Scientist: What is the target?

Colleague: A HicB family antitoxin from a type II toxin-antitoxin system of Conchiformibius steedae, possibly just one domain. The site combines a helical surface with nearby strands and loops.

Scientist: The target sequence is: MDTELNIMMHHPADYTISIKREVIEGELVFVARVAELPDLEDYGSDYREAYELICETIELSQAAFIQQDNIFPMPQKYTQAKPQAAQLDYALT

The starting nanobody is: QVQLVESGGGLVQAGGSLRLSCAASGSRRSFIEMGWYRQAPGKQRELVAAILLGTFINYADSVKGRFTLSRDNAKNTVYLQMNSLKPEDTAVYYCNVLLRDEYWGQGTQVTVSS

Co-folded model of the target and the binder:
């Protein structure tokens, strides 16, 4: 069976990941988020740990979606033809 | 260690409502899936409702339209609102969460009397 042709998996680094230093309930944390997957958040003690955790969460999430025959969101860079003018206005602010 | 604290079970008359809650602690990571299973005496444990990444909710056919699952990601808490309860809903309800491994709560009894 040609399973690899039926799996839409992408490297976690292909997703748009943001990591912000925040204070939550009096504690300094690094919050990782994914633009394509707004429900995902991971918290690290520094930027490196936050990145490593969110990447693992992306991998595990892809595996769970595949197991349930659900389509996992693609990285935005593969789904967009090119930036629109509204997106450029956004970047100029 | 991930720990699950379930609450909200009890005894209710048919047609009534209950709200179950399950708070996950011991991990700051997003859980990939959170939900509820139930087991009645002499029966196999069955899915009731599960939410995948906070947006994809899967319900058992027997509870659709009566039960509502919701998730508070900031609190790592999942809620099951159970309306129009029937005696057939009587079971132990178990919280279930998935990260790398699967974790289970100790269960909370729901009893629906005629």
């Amino acid at each position: 069976m040609d399973t690899e042709l039926n799996i839409m998996m992408h490297h976690p680094a292909d997703y748009t990941i943001s990591i912000k230093r925040e204070v939550i309930e009096g504690e300094l944390v690094f919050v990782a988020r994914v633009a394509e997957l707004p429900d995902l958040e991971d918290y690290g003690s520094d930027y490196r740990e936050a990145y490593e955790l969110i990447c693992e969460t992306i991998e595990l999430s892809q595996a769970a979606f595949i197991q349930q025959d659900n389509i996992f969101p693609m990285p935005q860079k593969y789904t967009q033809a090119k930036p629109q003018a509204a997106q450029l206005d956004y970047a100029l602010t | 260690q991930v720990q699950l604290v379930e609450s909200g079970g009890g005894l209710v008359q048919a047609g009534g409502s209950l709200r179950l809650s399950c708070a996950a602690s011991g991990s700051r990571r997003s859980f990939i899936e959170m939900g509820w299973y139930r087991q009645a005496p002499g029966k196999q444990r069955e899915l009731v409702a599960a939410i995948l990444l906070g947006t994809f909710i899967n319900y058992a056919d027997s509870v659709k339209g009566r039960f509502t699952l919701s998730r508070d990601n900031a609190k790592n808490t999942v809620y099951l609102q159970m309306n129009s309860l029937k005696p057939e809903d009587t079971a132990v309800y178990y919280c279930n969460v998935l990260l790398r491994d699967e974790y289970w709560g100790q269960g909370t009894q729901v009893t629906v009397s005629s």

Colleague: Numbering runs sequentially along each chain, with no antibody scheme. All structures and outcomes here are computed, so real binding may differ. Each candidate mutates the parent, the best nanobody so far, and is compared with it.

Scientist: Take I32L, L53V and L99K. In CDR1, I32 rests against target L60 and S61. In CDR2, the nanobody's L53 meets target L40, S61 and F65, while L99 in CDR3 grazes target L60.

Colleague: The candidate is inferior by the score and has no reliable placement. Reshaped aliphatic side chains may fit the largely hydrophobic patch poorly, but the added charge could also be responsible.

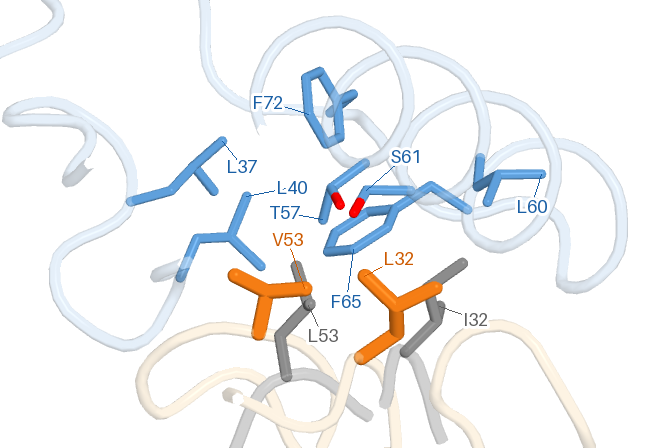
L53V and I32L near target L40, L60, S61 and F65, with old side chains gray, new ones orange and target residues blue. Throughout, dashed lines are the polar contacts of just the one model drawn; the discussion ignores those that don't recur across predictions.

Scientist: What about R29M, I32V and G54L? R29 in CDR1 forms salt bridges with target D42 and E56 and hydrogen-bonds to T57. I32 touches target L60 and S61, and G54 in CDR2 brushes target D39.

Colleague: Computed binding goes down, and the binding geometry is uncertain. Methionine cannot form salt bridges, a plausible cost, though the other mutations may contribute.

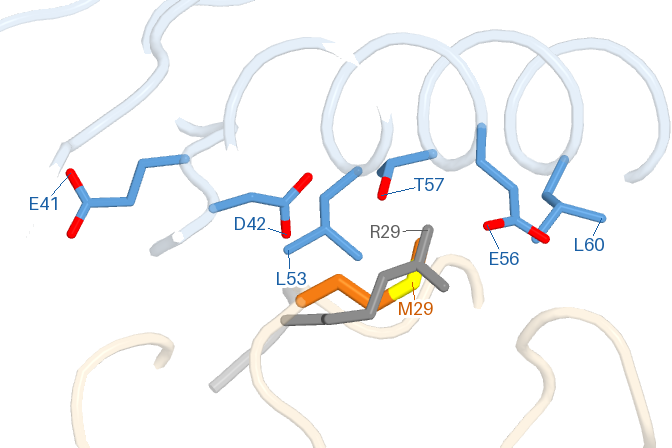
R29M beside target D42, L53, E56 and T57.

Scientist: And F31I, G54K and E102N? G54 skims target D39, while F31 in CDR1 and E102 in CDR3 have no consistent partner.

Colleague: This set is favored by the calculation and becomes the parent. K54 gains a salt bridge and a backbone hydrogen bond with target D39, while I31 and N102 still lack steady contacts. More positive charge may suit this acidic site, but no mutation can be credited alone.

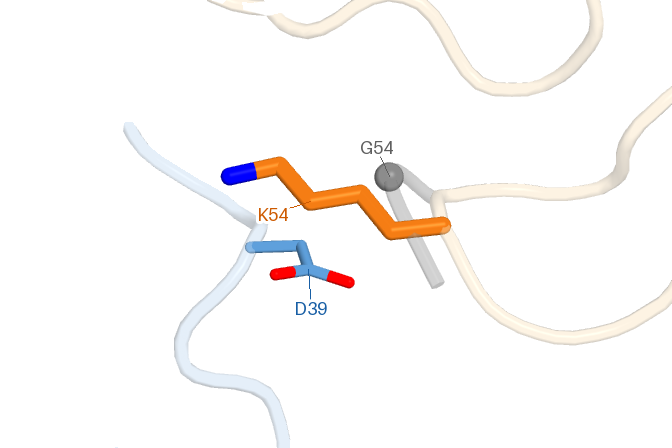
G54K beside target D39.

Scientist: Consider R28K, E33D and R100N. In CDR1, R28 pairs with target E27 and leans on Y43, and E33 hydrogen-bonds to target Q68. R100 in CDR3 forms a salt bridge with target E56.

Colleague: Computed binding is about level, so the parent stays. K28 pairs with target E49 instead, D33 hydrogen-bonds to target S61, and N100 has no lasting contact. R29 also loses its bridge to target D42. Gains and losses may cancel.

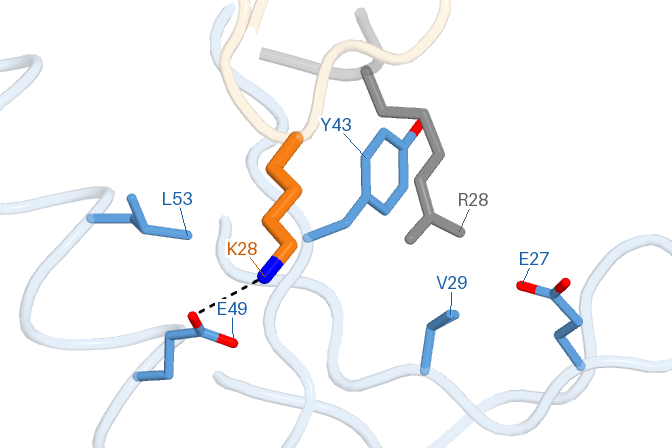
R28K among target E27, Y43, E49 and L53.

Scientist: How about S30K, I32T and R100H? S30 in CDR1 touches target L40 and hydrogen-bonds with E41 and D42. I32 lies against target L60 and S61, and R100 pairs with target E56.

Colleague: They are predicted to diminish binding sharply, leaving no dependable pose. Lysine may crowd a close backbone approach, and threonine offers less hydrophobic surface, but their effects cannot be separated.

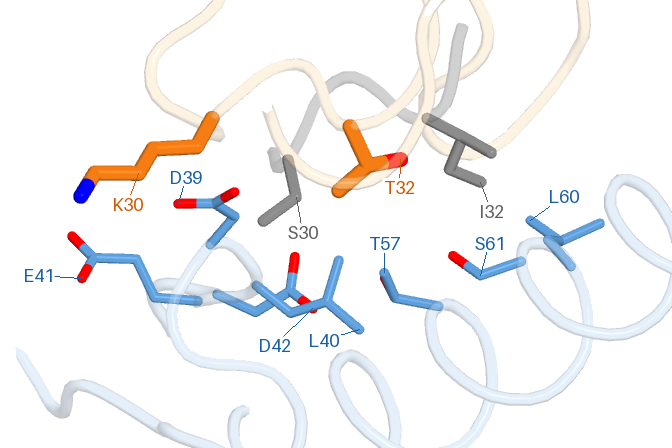
S30K and I32T near target L40, E41, D42, L60 and S61.

Scientist: What does R29K do alone? The arginine bridges target D42 and E56, bonds to T57 and contacts the target's L53.

Colleague: It is disfavored by the calculation. Lysine keeps only a faint contact with target D42. Charge alone seems insufficient: arginine's longer reach and broad guanidinium group probably let it engage several partners at once.

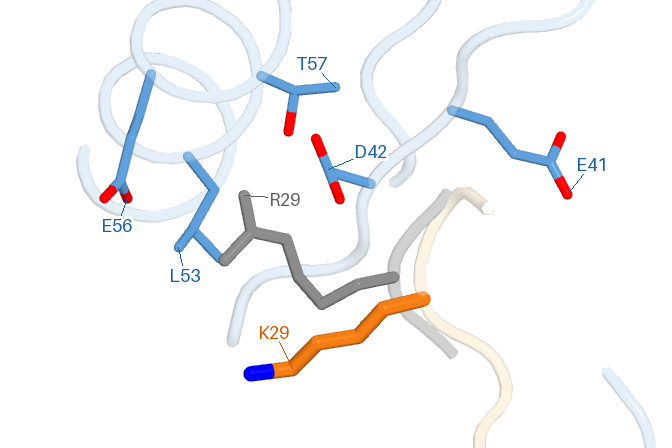
R29K near target D42, E56 and T57.

Scientist: And F56T in CDR2? The phenylalanine began against target F65, but in this parent it lies against N70.

Colleague: Computed binding goes up, and T56 is carried forward. It also touches target N70, so the contacts don't explain the gain. A small polar side chain may simply suit that polar loop residue better.

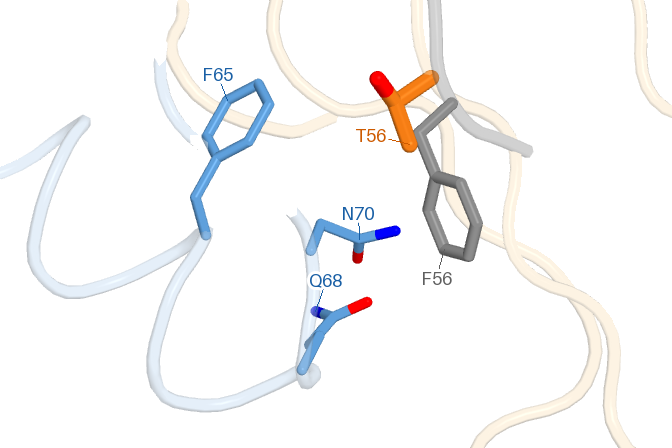
F56T near target F65, Q68 and N70.

Scientist: Take I32S, L53T and R100A. I32 meets target L60 and S61, the nanobody's L53 meets target L40 and F65, and R100 reaches target E56 and L60.

Colleague: That candidate is far inferior by the score, with no trustworthy docking. Every side chain shrinks, and two become polar, which probably leaves too little to cover the target's hydrophobic surface.

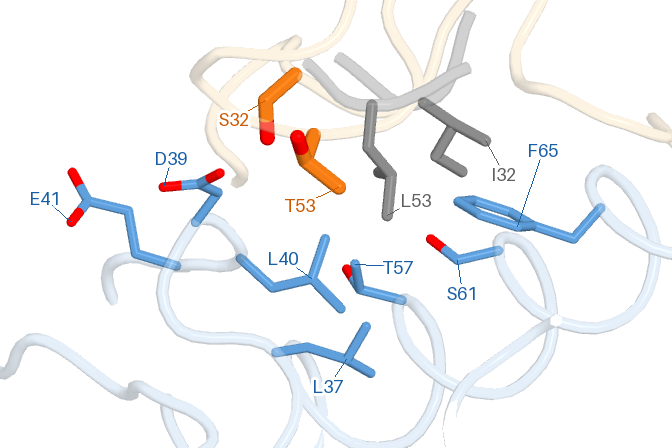
L53T and I32S near target L40, T57, S61 and F65.

Scientist: What about S30P? The serine hydrogen-bonds to the backbone of target E41 and, through its own backbone, to D42.

Colleague: Proline is predicted to boost binding and joins the parent. It gives up those bonds but nestles against target D42 and T57, and R29 gains close contact with D42. The ring may stiffen CDR1 in a shape that fits.

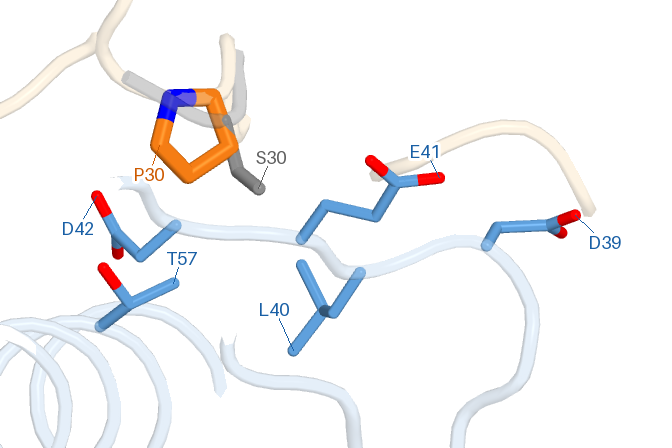
S30P beside target E41, D42 and T57.

Scientist: Consider E33T, A50T and K54N. E33 hydrogen-bonds to target Q68, A50 in CDR2 lightly touches that glutamine, and K54 now just rests against target D39.

Colleague: The candidate is superior by the score, and all three are kept. T50 takes over the bond to target Q68, while T33 only grazes target A64 and N54 only grazes D39. A neutral partner for Q68 may be preferable on an acidic target, though no mutation is isolated.

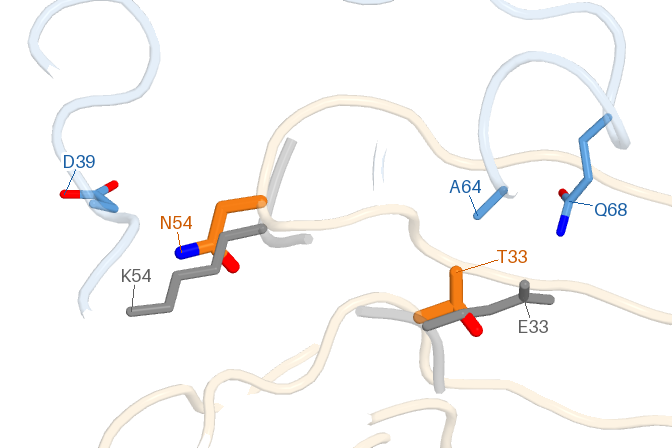
E33T and K54N near target D39, A64 and Q68.

Scientist: And R100H by itself? R100 lies against target E56 and L60 and forms a salt bridge with E56.

Colleague: Computed binding is essentially unchanged, and the parent stands. Histidine merely brushes target L60, while I32 picks up target T57. The salt bridge looks dispensable, consistent with the earlier level result that included R100N.

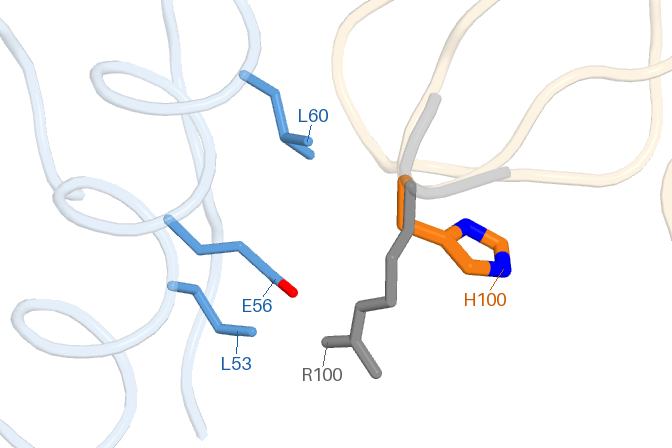
R100H near target L53, E56 and L60.

Scientist: How does N58S fare? This CDR2 asparagine hydrogen-bonds to target Q68 and N70.

Colleague: The calculation disfavors it. Serine loses both bonds and keeps only a marginal contact with target Q68. It is probably too short to replace an amide that can both donate and accept across that gap.

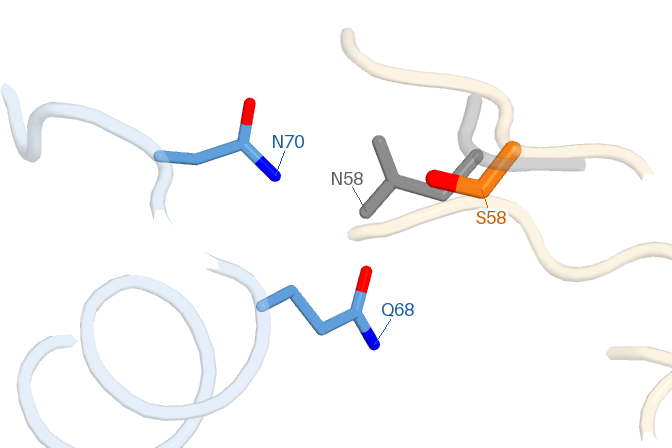
N58S near target Q68 and N70.

Scientist: What about R29G? R29 still pairs with target D42 and E56 and bonds to T57.

Colleague: Computed binding goes down steeply. Glycine hardly reaches target D42, and R28 loses its bridge to target E27. R100 picks up a bridge to D42, evidently without compensating. Together with the lysine result, this suggests R29 anchors CDR1.

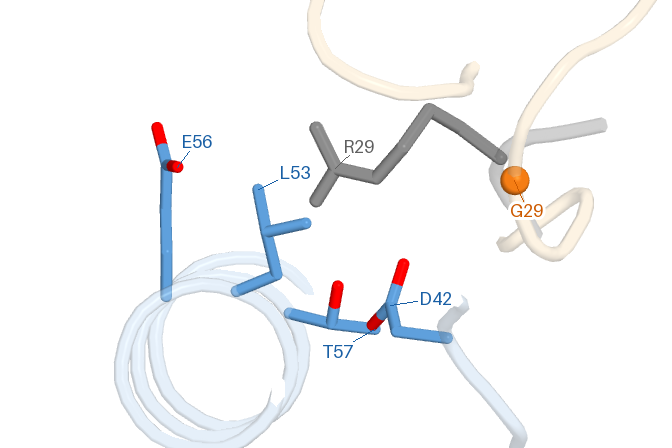
R29G near target D42, E56 and T57.

Scientist: Take I32T, T50Y and L98F. I32 contacts target L60 and S61, T50 bonds to target Q68, and L98 in CDR3 skims target A64.

Colleague: They are strongly disfavored by the calculation, and the nanobody's position is unresolved. Two added aromatic rings may crowd the helical surface while threonine weakens the hydrophobic contact. Any of them could be responsible.

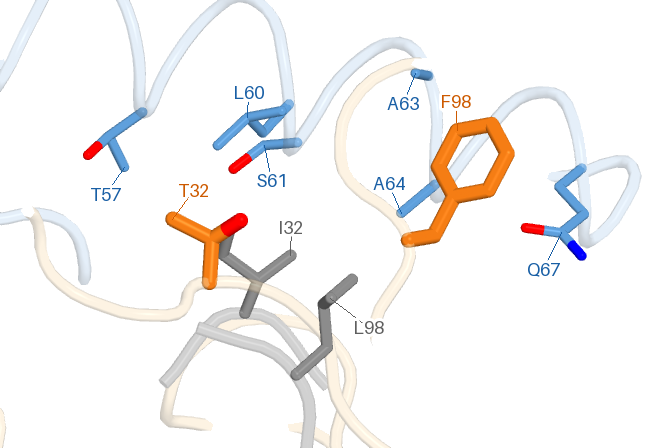
I32T and L98F near target L60, S61 and A64.

Scientist: And R28I, I32F and R100Y? R28 engages target E27 and Y43, I32 target L60 and S61, and R100 target E56 and L60.

Colleague: These are predicted to diminish binding greatly, with no credible arrangement of the complex. Two positive charges disappear opposite an acidic surface, and phenylalanine may be too bulky for isoleucine's space.

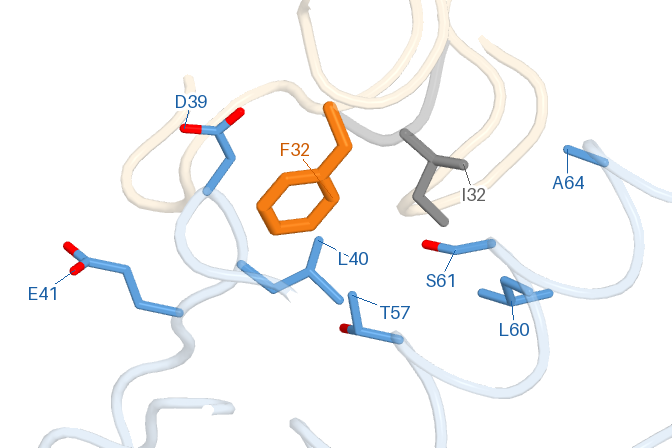
I32F near target L40, T57, L60 and S61.

Scientist: What does T55W do? This CDR2 threonine makes only glancing contact with target F65.

Colleague: It is inferior by the score. Tryptophan hydrogen-bonds to target D39, but P30 loses target L40, and L52 trades target Q68 for N70. The large ring may shift its neighbors at a cost the new bond doesn't repay.

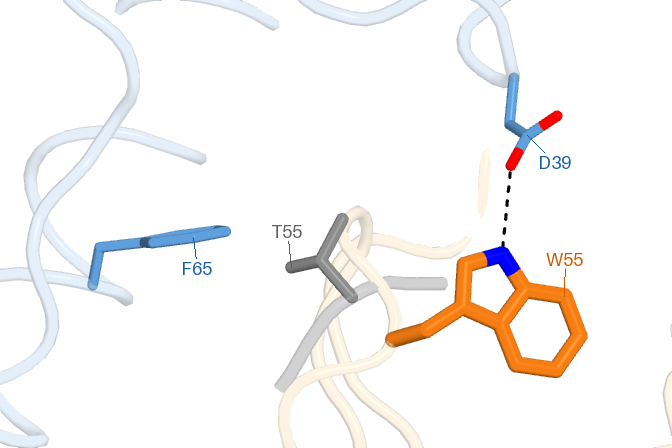
T55W near target D39 and F65.

Scientist: Consider I32R, N54G and N58L. I32 sits against target L60 and S61, N54 brushes target D39, and N58 bonds to target Q68 and N70.

Colleague: Computed binding goes down markedly, and no pose is convincing. Arginine would put charge against a hydrophobic spot, and leucine cannot reproduce the amide's hydrogen bonds. Both are plausible causes.

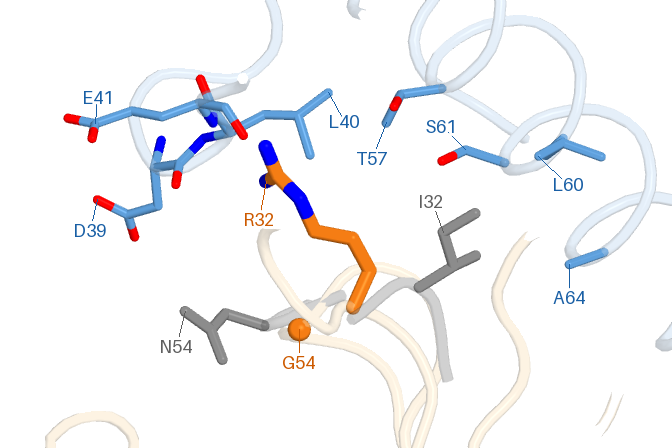
I32R and N54G, laid onto the parent's pose, near target D39, L60 and S61.

Scientist: Which design is best overall?

Colleague: The one carrying S30P, F31I, E33T, A50T, G54N, F56T and E102N. It is far superior to the start by the score, although its predicted interface is only moderately confident.

Its sequence is: QVQLVESGGGLVQAGGSLRLSCAASGSRRPIITMGWYRQAPGKQRELVATILLNTTINYADSVKGRFTLSRDNAKNTVYLQMNSLKPEDTAVYYCNVLLRDNYWGQGTQVTVSS

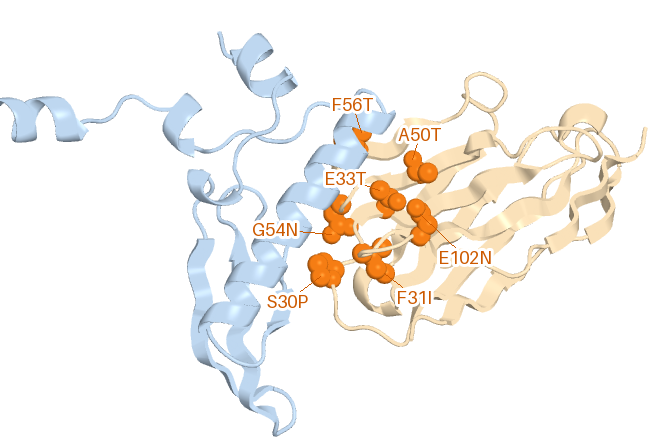
The whole final complex, with the target pale blue, the binder pale orange and side chains that differ from the start as orange spheres.

Scientist: So what does this target want from a binder?

Colleague: The predictions favor arginine at binder position 29, spanning target D42, E56 and T57, with proline beside it at 30. Near target Q68 and N70, they favor neutral polar side chains: asparagine at 58, threonine at 56 and, less certainly, threonine at 50.

Hydrophobic contact comes from the binder's I32 against target L60 and S61, and its L52 and L53 against target F65. Every candidate replacing I32 loses a reliable pose, so keeping it is prudent, though it is never mutated alone. The binder's R28 and R100 pair with target E27 and E56, but appear more replaceable than R29.

The calculations argue against replacing R29, even with lysine, shortening N58, putting tryptophan at 55, or stripping several hydrophobic contacts at once.